The target is a bacterial AsnC/Lrp transcription regulator ligand binding domain-containing protein.

Target sequence: MIATAYVLIKVLAGQTKRVYQRLLKTEGVVNVDAISGPYDLIATVQGTDFNTIGRLVIDSIQTIEGIGDTLTCNVITFEV

Starting antibody Fv, numbered sequentially along each chain: VH: EVQLLESGGGLVQPGGSLRLSCAASGFTVSNYTMNWVRQAPGKGLEWVSSIIKRVDLTYYADSVKGRFTISRDNSKNTLYLQMNSLRAEDTAVYYCAGGNRYHDMYVWGQGTTVTVSS VL: DIQMTQSPSSLSASVGDRVTITCRSSQRIYFSLNWYQQKPGKAPKLLIFVINNLHSGVPSRFRGSGSETDFTLTISGLQPEDSATYYCQQYSDGIYTFGGGTKVEIK

Folding the sequences together gives this model.
């Protein structure tokens, strides 16, 4: 089973392209988009479970130079 | 159908050069991280090089750094490996391989053989 | 420099046996641990991705498990067609590393 989260990312001025490229090579990050609004990037993160995704965000994403803040949104699946 | 087809292998002397090609069909190579993986006769798999999806970031195994160059031509949907200063230990079957978003390699070519010998 | 230590290097087992192959990383892996099957003269095929997810068409007798630095591939009920060499593979920051391989033979 694959758990999915969207990680919203604020970057420091001038760092967006560098952080974007760094995220594209980060394990568990399956897509990165630049977005408008209060956040600068959204990363789609996939892995085995939400707790391990959370640890990846702390250890591998939040530690990227140029990131100011992150918000992790776990994907909830409805049965229809 | 998604396919990868390598070409350009052959016999070359030590110190020589060779350029491998990997033609893709059924998908766009720039949307996937693409890899070269080699296998010496009777040995295991060895990752050689990668080029990251959407960007021109490239990575190399230490054993080939400075001698090999990975590239892609998006207009031809083709991946390349330029191999310079070839050595006997570079003798192998060379596969190109591409993955989906999990940094796996689910599409593989059939391989092309490079033999470096006097 | 990331090392992947795979064991055993070879094994021989009977049809119906339970076979376990281990892979150990010199560094922590969160998700990017994959398994491949390779038969003689053929390109490798993806077997398991993201530690424990079966690739499309892979029989349910194959199972991946593990976390952190220690991972296993288990074949429950070995079949003749499972005679092959199996490789683990990790990814970190653009670099891919394969284990040394495990050759599985049928007695």

All structures and binding effects here are computed predictions, not measurements.

## Variant 1

Light Arg28, in CDR-L1, forms a salt bridge with target Asp59 but lies near the like-charged target Arg55. Is the light Arg28Leu variant worth pursuing for binding?

No, it is predicted to bind far worse, and no reliable complex emerges. Leucine removes both the repulsion and the salt bridge, which suggests the bridge matters more.

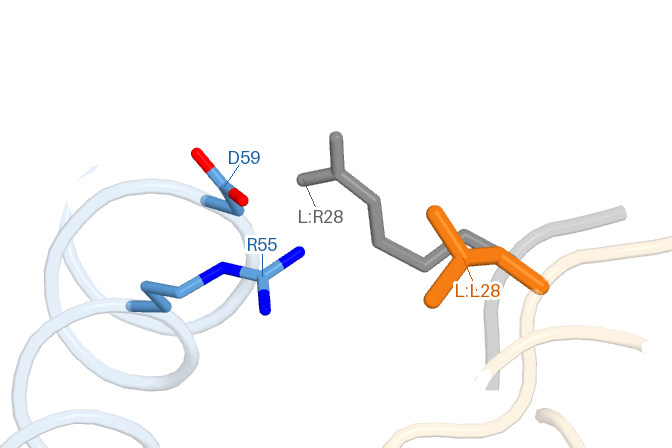
Light Arg28Leu beside target Arg55 and Asp59, with the old side chain gray, the new one orange and target residues blue. Here and below, any dashes link polar atoms that lie close in one sampled model; the text counts only contacts that most of the models share.

## Variant 2

Light Tyr30 lies against target Glu27, Thr52, Arg55, Leu56 and Asp59, hydrogen-bonding to Asp59 and, through its backbone, Glu27. Light Asn53 bonds to target Met1's backbone and touches Ile2, while light Gly94 grazes target Lys25. True or false: light Tyr30His, Asn53Phe and Gly94Tyr together would boost predicted affinity.

False; predicted affinity falls sharply, with no dependable binding geometry. Shortening Tyr30 or crowding position 94 could be responsible, but the mutations cannot be separated.

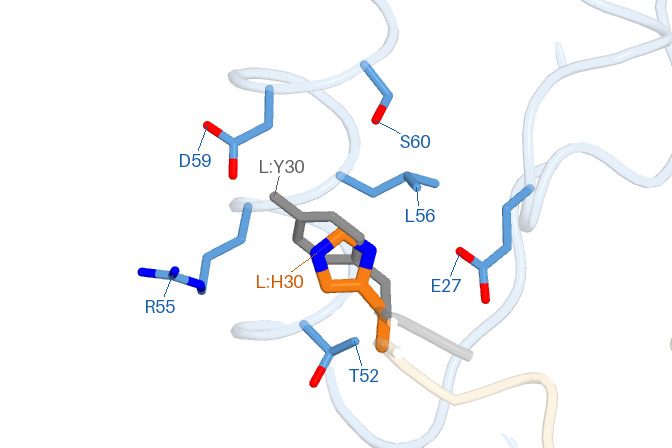
Light Tyr30His with target Glu27, Thr52, Arg55, Leu56 and Asp59.

## Variant 3

Light Ile29, in CDR-L1, only brushes target Glu27. Does light Ile29Asn reduce binding?

Yes, predicted binding is greatly reduced, and the antibody's placement becomes uncertain. So slight a contact cannot explain this. Isoleucine may brace the loop from within, a job that suits polar asparagine poorly.

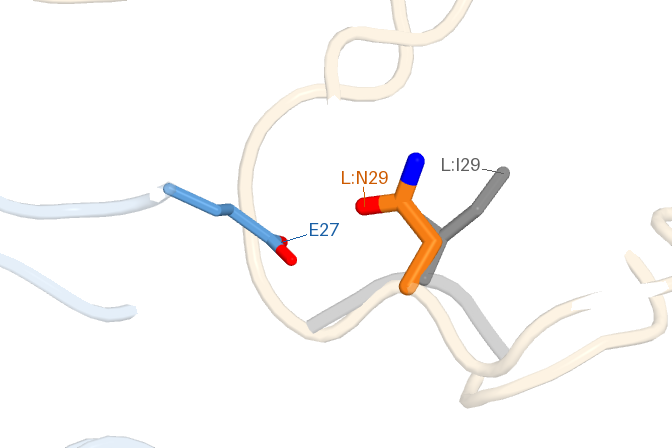
Light Ile29Asn near target Glu27.

## Variant 4

Light Tyr91, in CDR-L3, rests on target Lys25 and Glu27 and hydrogen-bonds to the Lys25 backbone. Judge the light Tyr91Phe variant: does binding drop?

No, predicted binding climbs, and this becomes the parent sequence. Phenylalanine keeps the packing without the hydroxyl's bond. Light Asp93 and Gly94 gain backbone-to-backbone bonds with target Lys25, although heavy Arg54 and Tyr102 lose bonds to target Val32 and Gln46, respectively. Dropping the hydroxyl may let the loop settle more favorably.

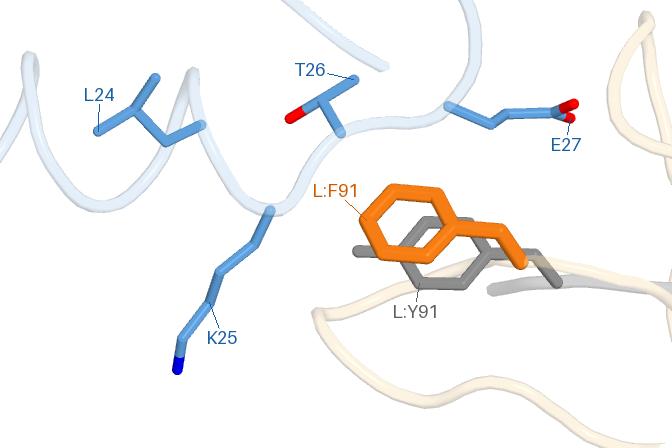
Light Tyr91Phe beside target Leu24, Lys25, Thr26 and Glu27.

## Variant 5

Light Asp93, in CDR-L3, now bonds backbone to backbone with target Lys25. Is the light Asp93Tyr variant worth pursuing for binding?

No, predicted binding is much weaker, and no convincing arrangement is found. Tyrosine could still make a backbone bond, so its bulk, or the loss of negative charge near target Arg22, is the likelier problem.

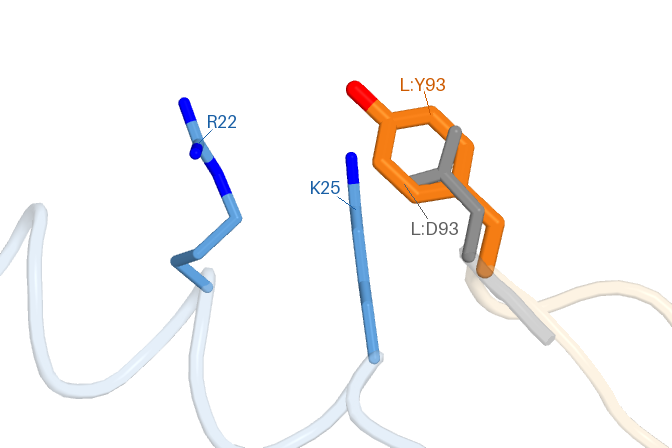
Light Asp93Tyr with target Arg22 and Lys25.

## Variant 6

Heavy Tyr102 touches target Ile2 and Gln46. Light Phe31 nestles among target Gln46, Gly47, Thr48, Thr52, Ile53 and Leu56, and light Phe91 rests on target Lys25 and Glu27. True or false: heavy Tyr102Leu with light Phe31Ile and Phe91Tyr would boost predicted affinity.

False; it goes down steeply. Heavy Leu102 meets target Gly28, Val30 and Gln46, and light Tyr91 regains its bond to Lys25. Light Ile31 touches target Glu27, Gly28 and Gly47 but misses the helix carrying Ile53 and Leu56. That lost hydrophobic packing may contribute, though no mutation is isolated.

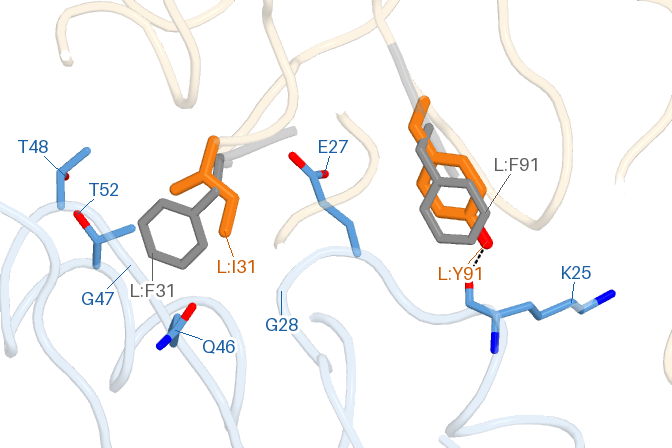
Light Phe31Ile and Phe91Tyr with target Lys25, Glu27, Gly28, Gln46, Gly47, Thr48 and Thr52.

## Variant 7

Heavy Tyr59 lies against target Lys25, and heavy His103 against target Glu27. Light Asn53 contacts target Met1 and Ile2. Do heavy Tyr59Gly, heavy His103Gln and light Asn53Arg together reduce binding?

No, they increase predicted binding, and all three enter the parent sequence. Heavy Gln103, in CDR-H3, hydrogen-bonds to the backbone of target Gly28 and Val29. Light Arg53 packs against Met1 and Ile2 without the former hydrogen bond. Heavy Gly59 makes no lasting contact, but heavy Leu57 now reaches target Lys25. Glutamine's flexible amide plausibly suits the target loop's backbone, yet credit belongs to the set.

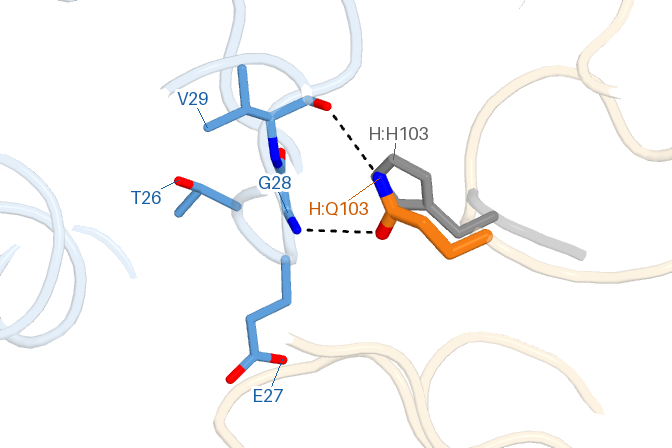
Heavy His103Gln beside target Thr26, Glu27, Gly28 and Val29.

## Variant 8

Heavy Leu57 touches target Gln21, Leu24 and Lys25. Light Tyr30 spans target Glu27 and the helix bearing Asp59, and light Ser32's backbone bonds to Glu27. Judge the variant combining heavy Leu57Trp with light Tyr30Lys and Ser32Arg: does binding drop?

Yes, predicted binding drops heavily, leaving no trustworthy complex. Tryptophan and arginine may crowd the interface, while lysine replaces a ring with positive charge near target Arg55. Their individual effects are unknown.

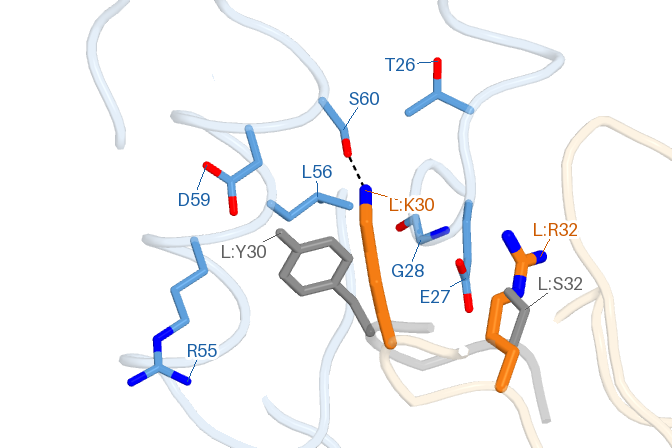
Light Tyr30Lys and Ser32Arg with target Glu27, Gly28, Arg55, Leu56 and Asp59.

## Variant 9

In the current parent sequence, light Asp93 has a salt bridge to target Arg22 alongside its backbone bond to Lys25. Is the light Asp93Pro variant worth pursuing for binding?

No, it is expected to bind far worse. Proline instead touches target Val29, and heavy Lys53 and Arg54 lose their links to target Val30, Asn31 and Asp33. Lacking both a charge and a backbone NH, proline probably removes an anchor and lets the antibody shift.

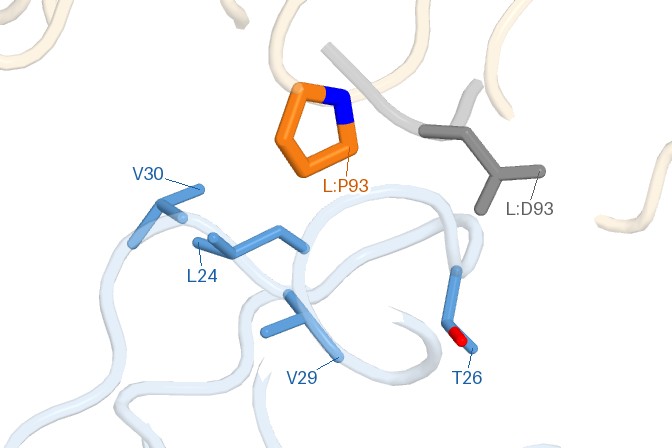
Light Asp93Pro near target Leu24, Thr26, Val29 and Val30, with the old binder laid onto the new pose.

## Variant 10

Light Tyr30 covers target Glu27, Thr52, Arg55, Leu56 and Asp59. True or false: light Tyr30Leu would boost predicted affinity.

False; it goes down substantially. Leucine keeps the backbone bond to Glu27 and packing with Arg55 and Leu56, but loses the rest, including the hydrogen bond to Asp59. Neighboring light Phe31 also slips off target Thr48 and Ile53. This site apparently needs tyrosine's reach and hydroxyl as well as hydrophobicity.

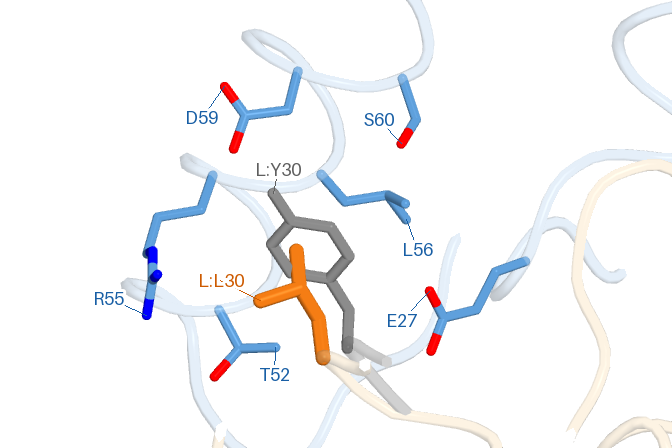
Light Tyr30Leu with target Glu27, Thr52, Arg55, Leu56 and Asp59.

## Variant 11

Heavy Arg54 bonds to target Asn31 and pairs with Asp33, heavy Gln103 bonds to the target Gly28 and Val29 backbone, and light Arg28 pairs with target Asp59. Do heavy Arg54Pro, heavy Gln103Met and light Arg28Tyr together reduce binding?

Yes, the predicted reduction is large. Heavy Pro54 touches target Leu24, heavy Met103 only skims the target loop, and light Tyr28 leans on target Arg55. Trading salt bridges and hydrogen bonds for this packing probably explains the loss, though each mutation's share is unclear.

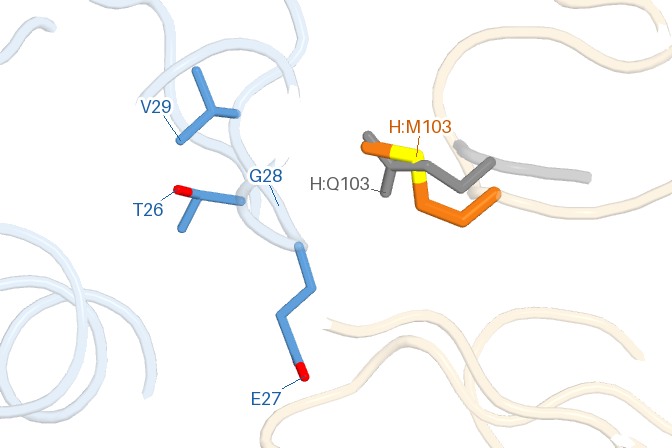
Heavy Gln103Met beside target Thr26, Glu27, Gly28 and Val29.

## Variant 12

Light Phe31, in CDR-L1, sits between target Gln46 to Thr48 and the helical Thr52, Ile53 and Leu56. Judge the light Phe31His variant: does binding drop?

Yes, modelled binding drops steeply. Histidine keeps the backbone bond to target Glu27 and touches Gly28, Gln46 and Gly47, but loses Thr48 and the helix. A smaller, polar ring seems ill-suited to this partly hydrophobic pocket.

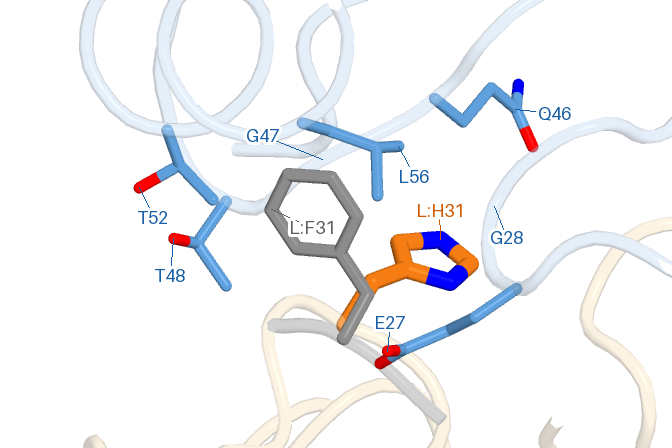
Light Phe31His with target Glu27, Gly28, Gln46, Gly47, Thr48, Thr52 and Leu56.

## Variant 13

Heavy Tyr102 rests on target Gln46, light Ser32's backbone bonds to target Glu27, and light Arg53 touches target Met1 and Ile2. Is the variant combining heavy Tyr102Leu with light Ser32Arg and Arg53Tyr worth pursuing for binding?

No, predicted binding is far poorer, with no reliable placement. Tyr102Leu and Ser32Arg each appeared in an earlier unfavorable combination, so both are suspect, but neither is tested alone.

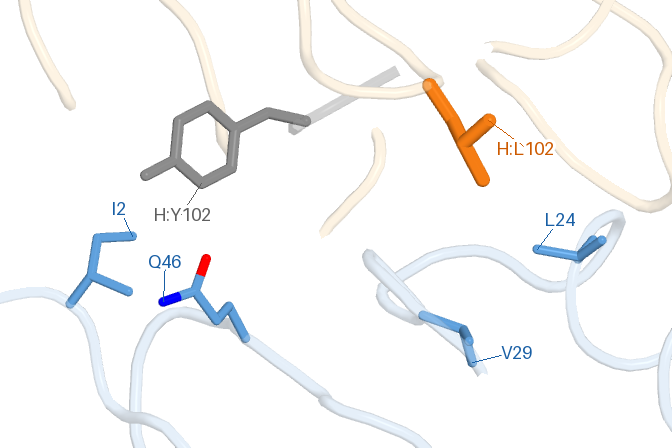
Heavy Tyr102Leu near target Ile2, Leu24, Val29 and Gln46, with the variant laid onto the earlier design's pose.

## Variant 14

Light Phe91 lies against target Lys25 and Glu27. True or false: light Phe91Tyr would boost predicted affinity in the current parent sequence.

False; it goes down. The hydrogen bond to the Lys25 backbone returns, but light Phe31 loses target Thr52 and Ile53, and heavy Tyr102 loses target Gln46. As in variant 4, the hydroxyl appears to cost more in overall fit than its bond repays.

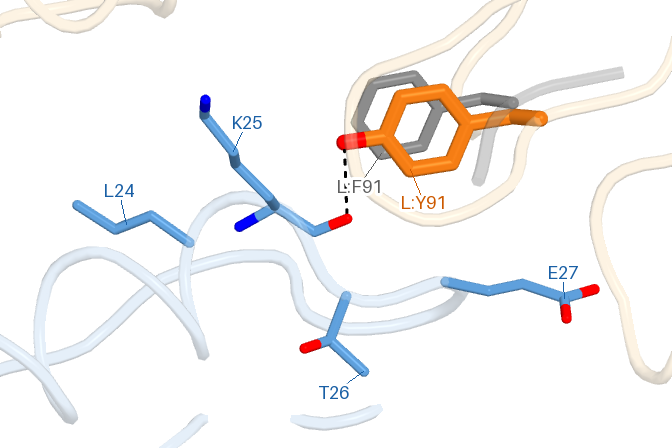
Light Phe91Tyr beside target Leu24, Lys25, Thr26 and Glu27.

## Variant 15

Heavy Tyr102, in CDR-H3, packs against target Gln46 without a hydrogen bond. Does heavy Tyr102His reduce binding?

No, it increases predicted binding, and the mutation is kept. Histidine hydrogen-bonds to Gln46 and touches target Ile2. Its compact ring probably places a nitrogen well for the glutamine's amide.

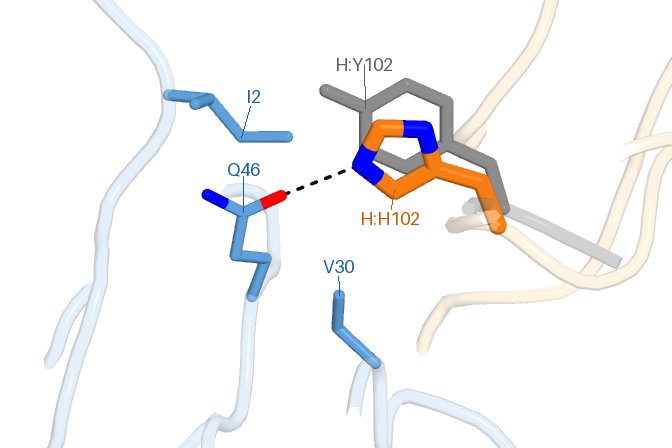
Heavy Tyr102His with target Ile2, Val30 and Gln46.

## What the predictions favor

The best design carries heavy Tyr59Gly, Tyr102His and His103Gln with light Asn53Arg and Tyr91Phe. It has a confidently modelled interface and is predicted to bind far better than the starting antibody.

Final sequence: VH: EVQLLESGGGLVQPGGSLRLSCAASGFTVSNYTMNWVRQAPGKGLEWVSSIIKRVDLTGYADSVKGRFTISRDNSKNTLYLQMNSLRAEDTAVYYCAGGNRHQDMYVWGQGTTVTVSS VL: DIQMTQSPSSLSASVGDRVTITCRSSQRIYFSLNWYQQKPGKAPKLLIFVINRLHSGVPSRFRGSGSETDFTLTISGLQPEDSATYYCQQFSDGIYTFGGGTKVEIK

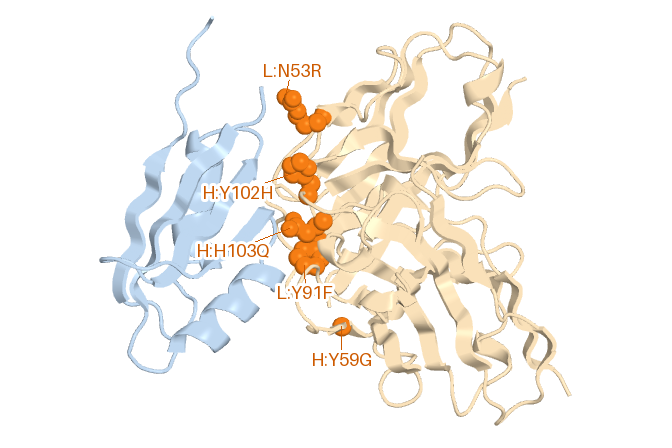
The final complex, with the target pale blue, the binder pale orange and side chains that differ from the start as orange spheres.

The predictions favor large aromatic residues against the target helix from Thr52 to Asp59: tyrosine at light 30, bonding to Asp59, and phenylalanine at light 31, reaching Ile53 and Leu56. Phenylalanine also suits light 91, over target Lys25 and Glu27. Light 29 prefers isoleucine to asparagine, probably for loop support.

Around these, they favor complementary charges: light Arg28 for target Asp59 and light Asp93 for target Arg22. Heavy His102 suits target Gln46. Heavy Gln103, bonding to the target Gly28 and Val29 backbone, and heavy Arg54, facing target Asn31 and Asp33, also look useful, though they were changed only in combinations.

The predictions argue against shrinking the rings at light 30 and 31, removing the charges at light 28 and 93, making light 29 polar, or restoring the hydroxyl at light 91.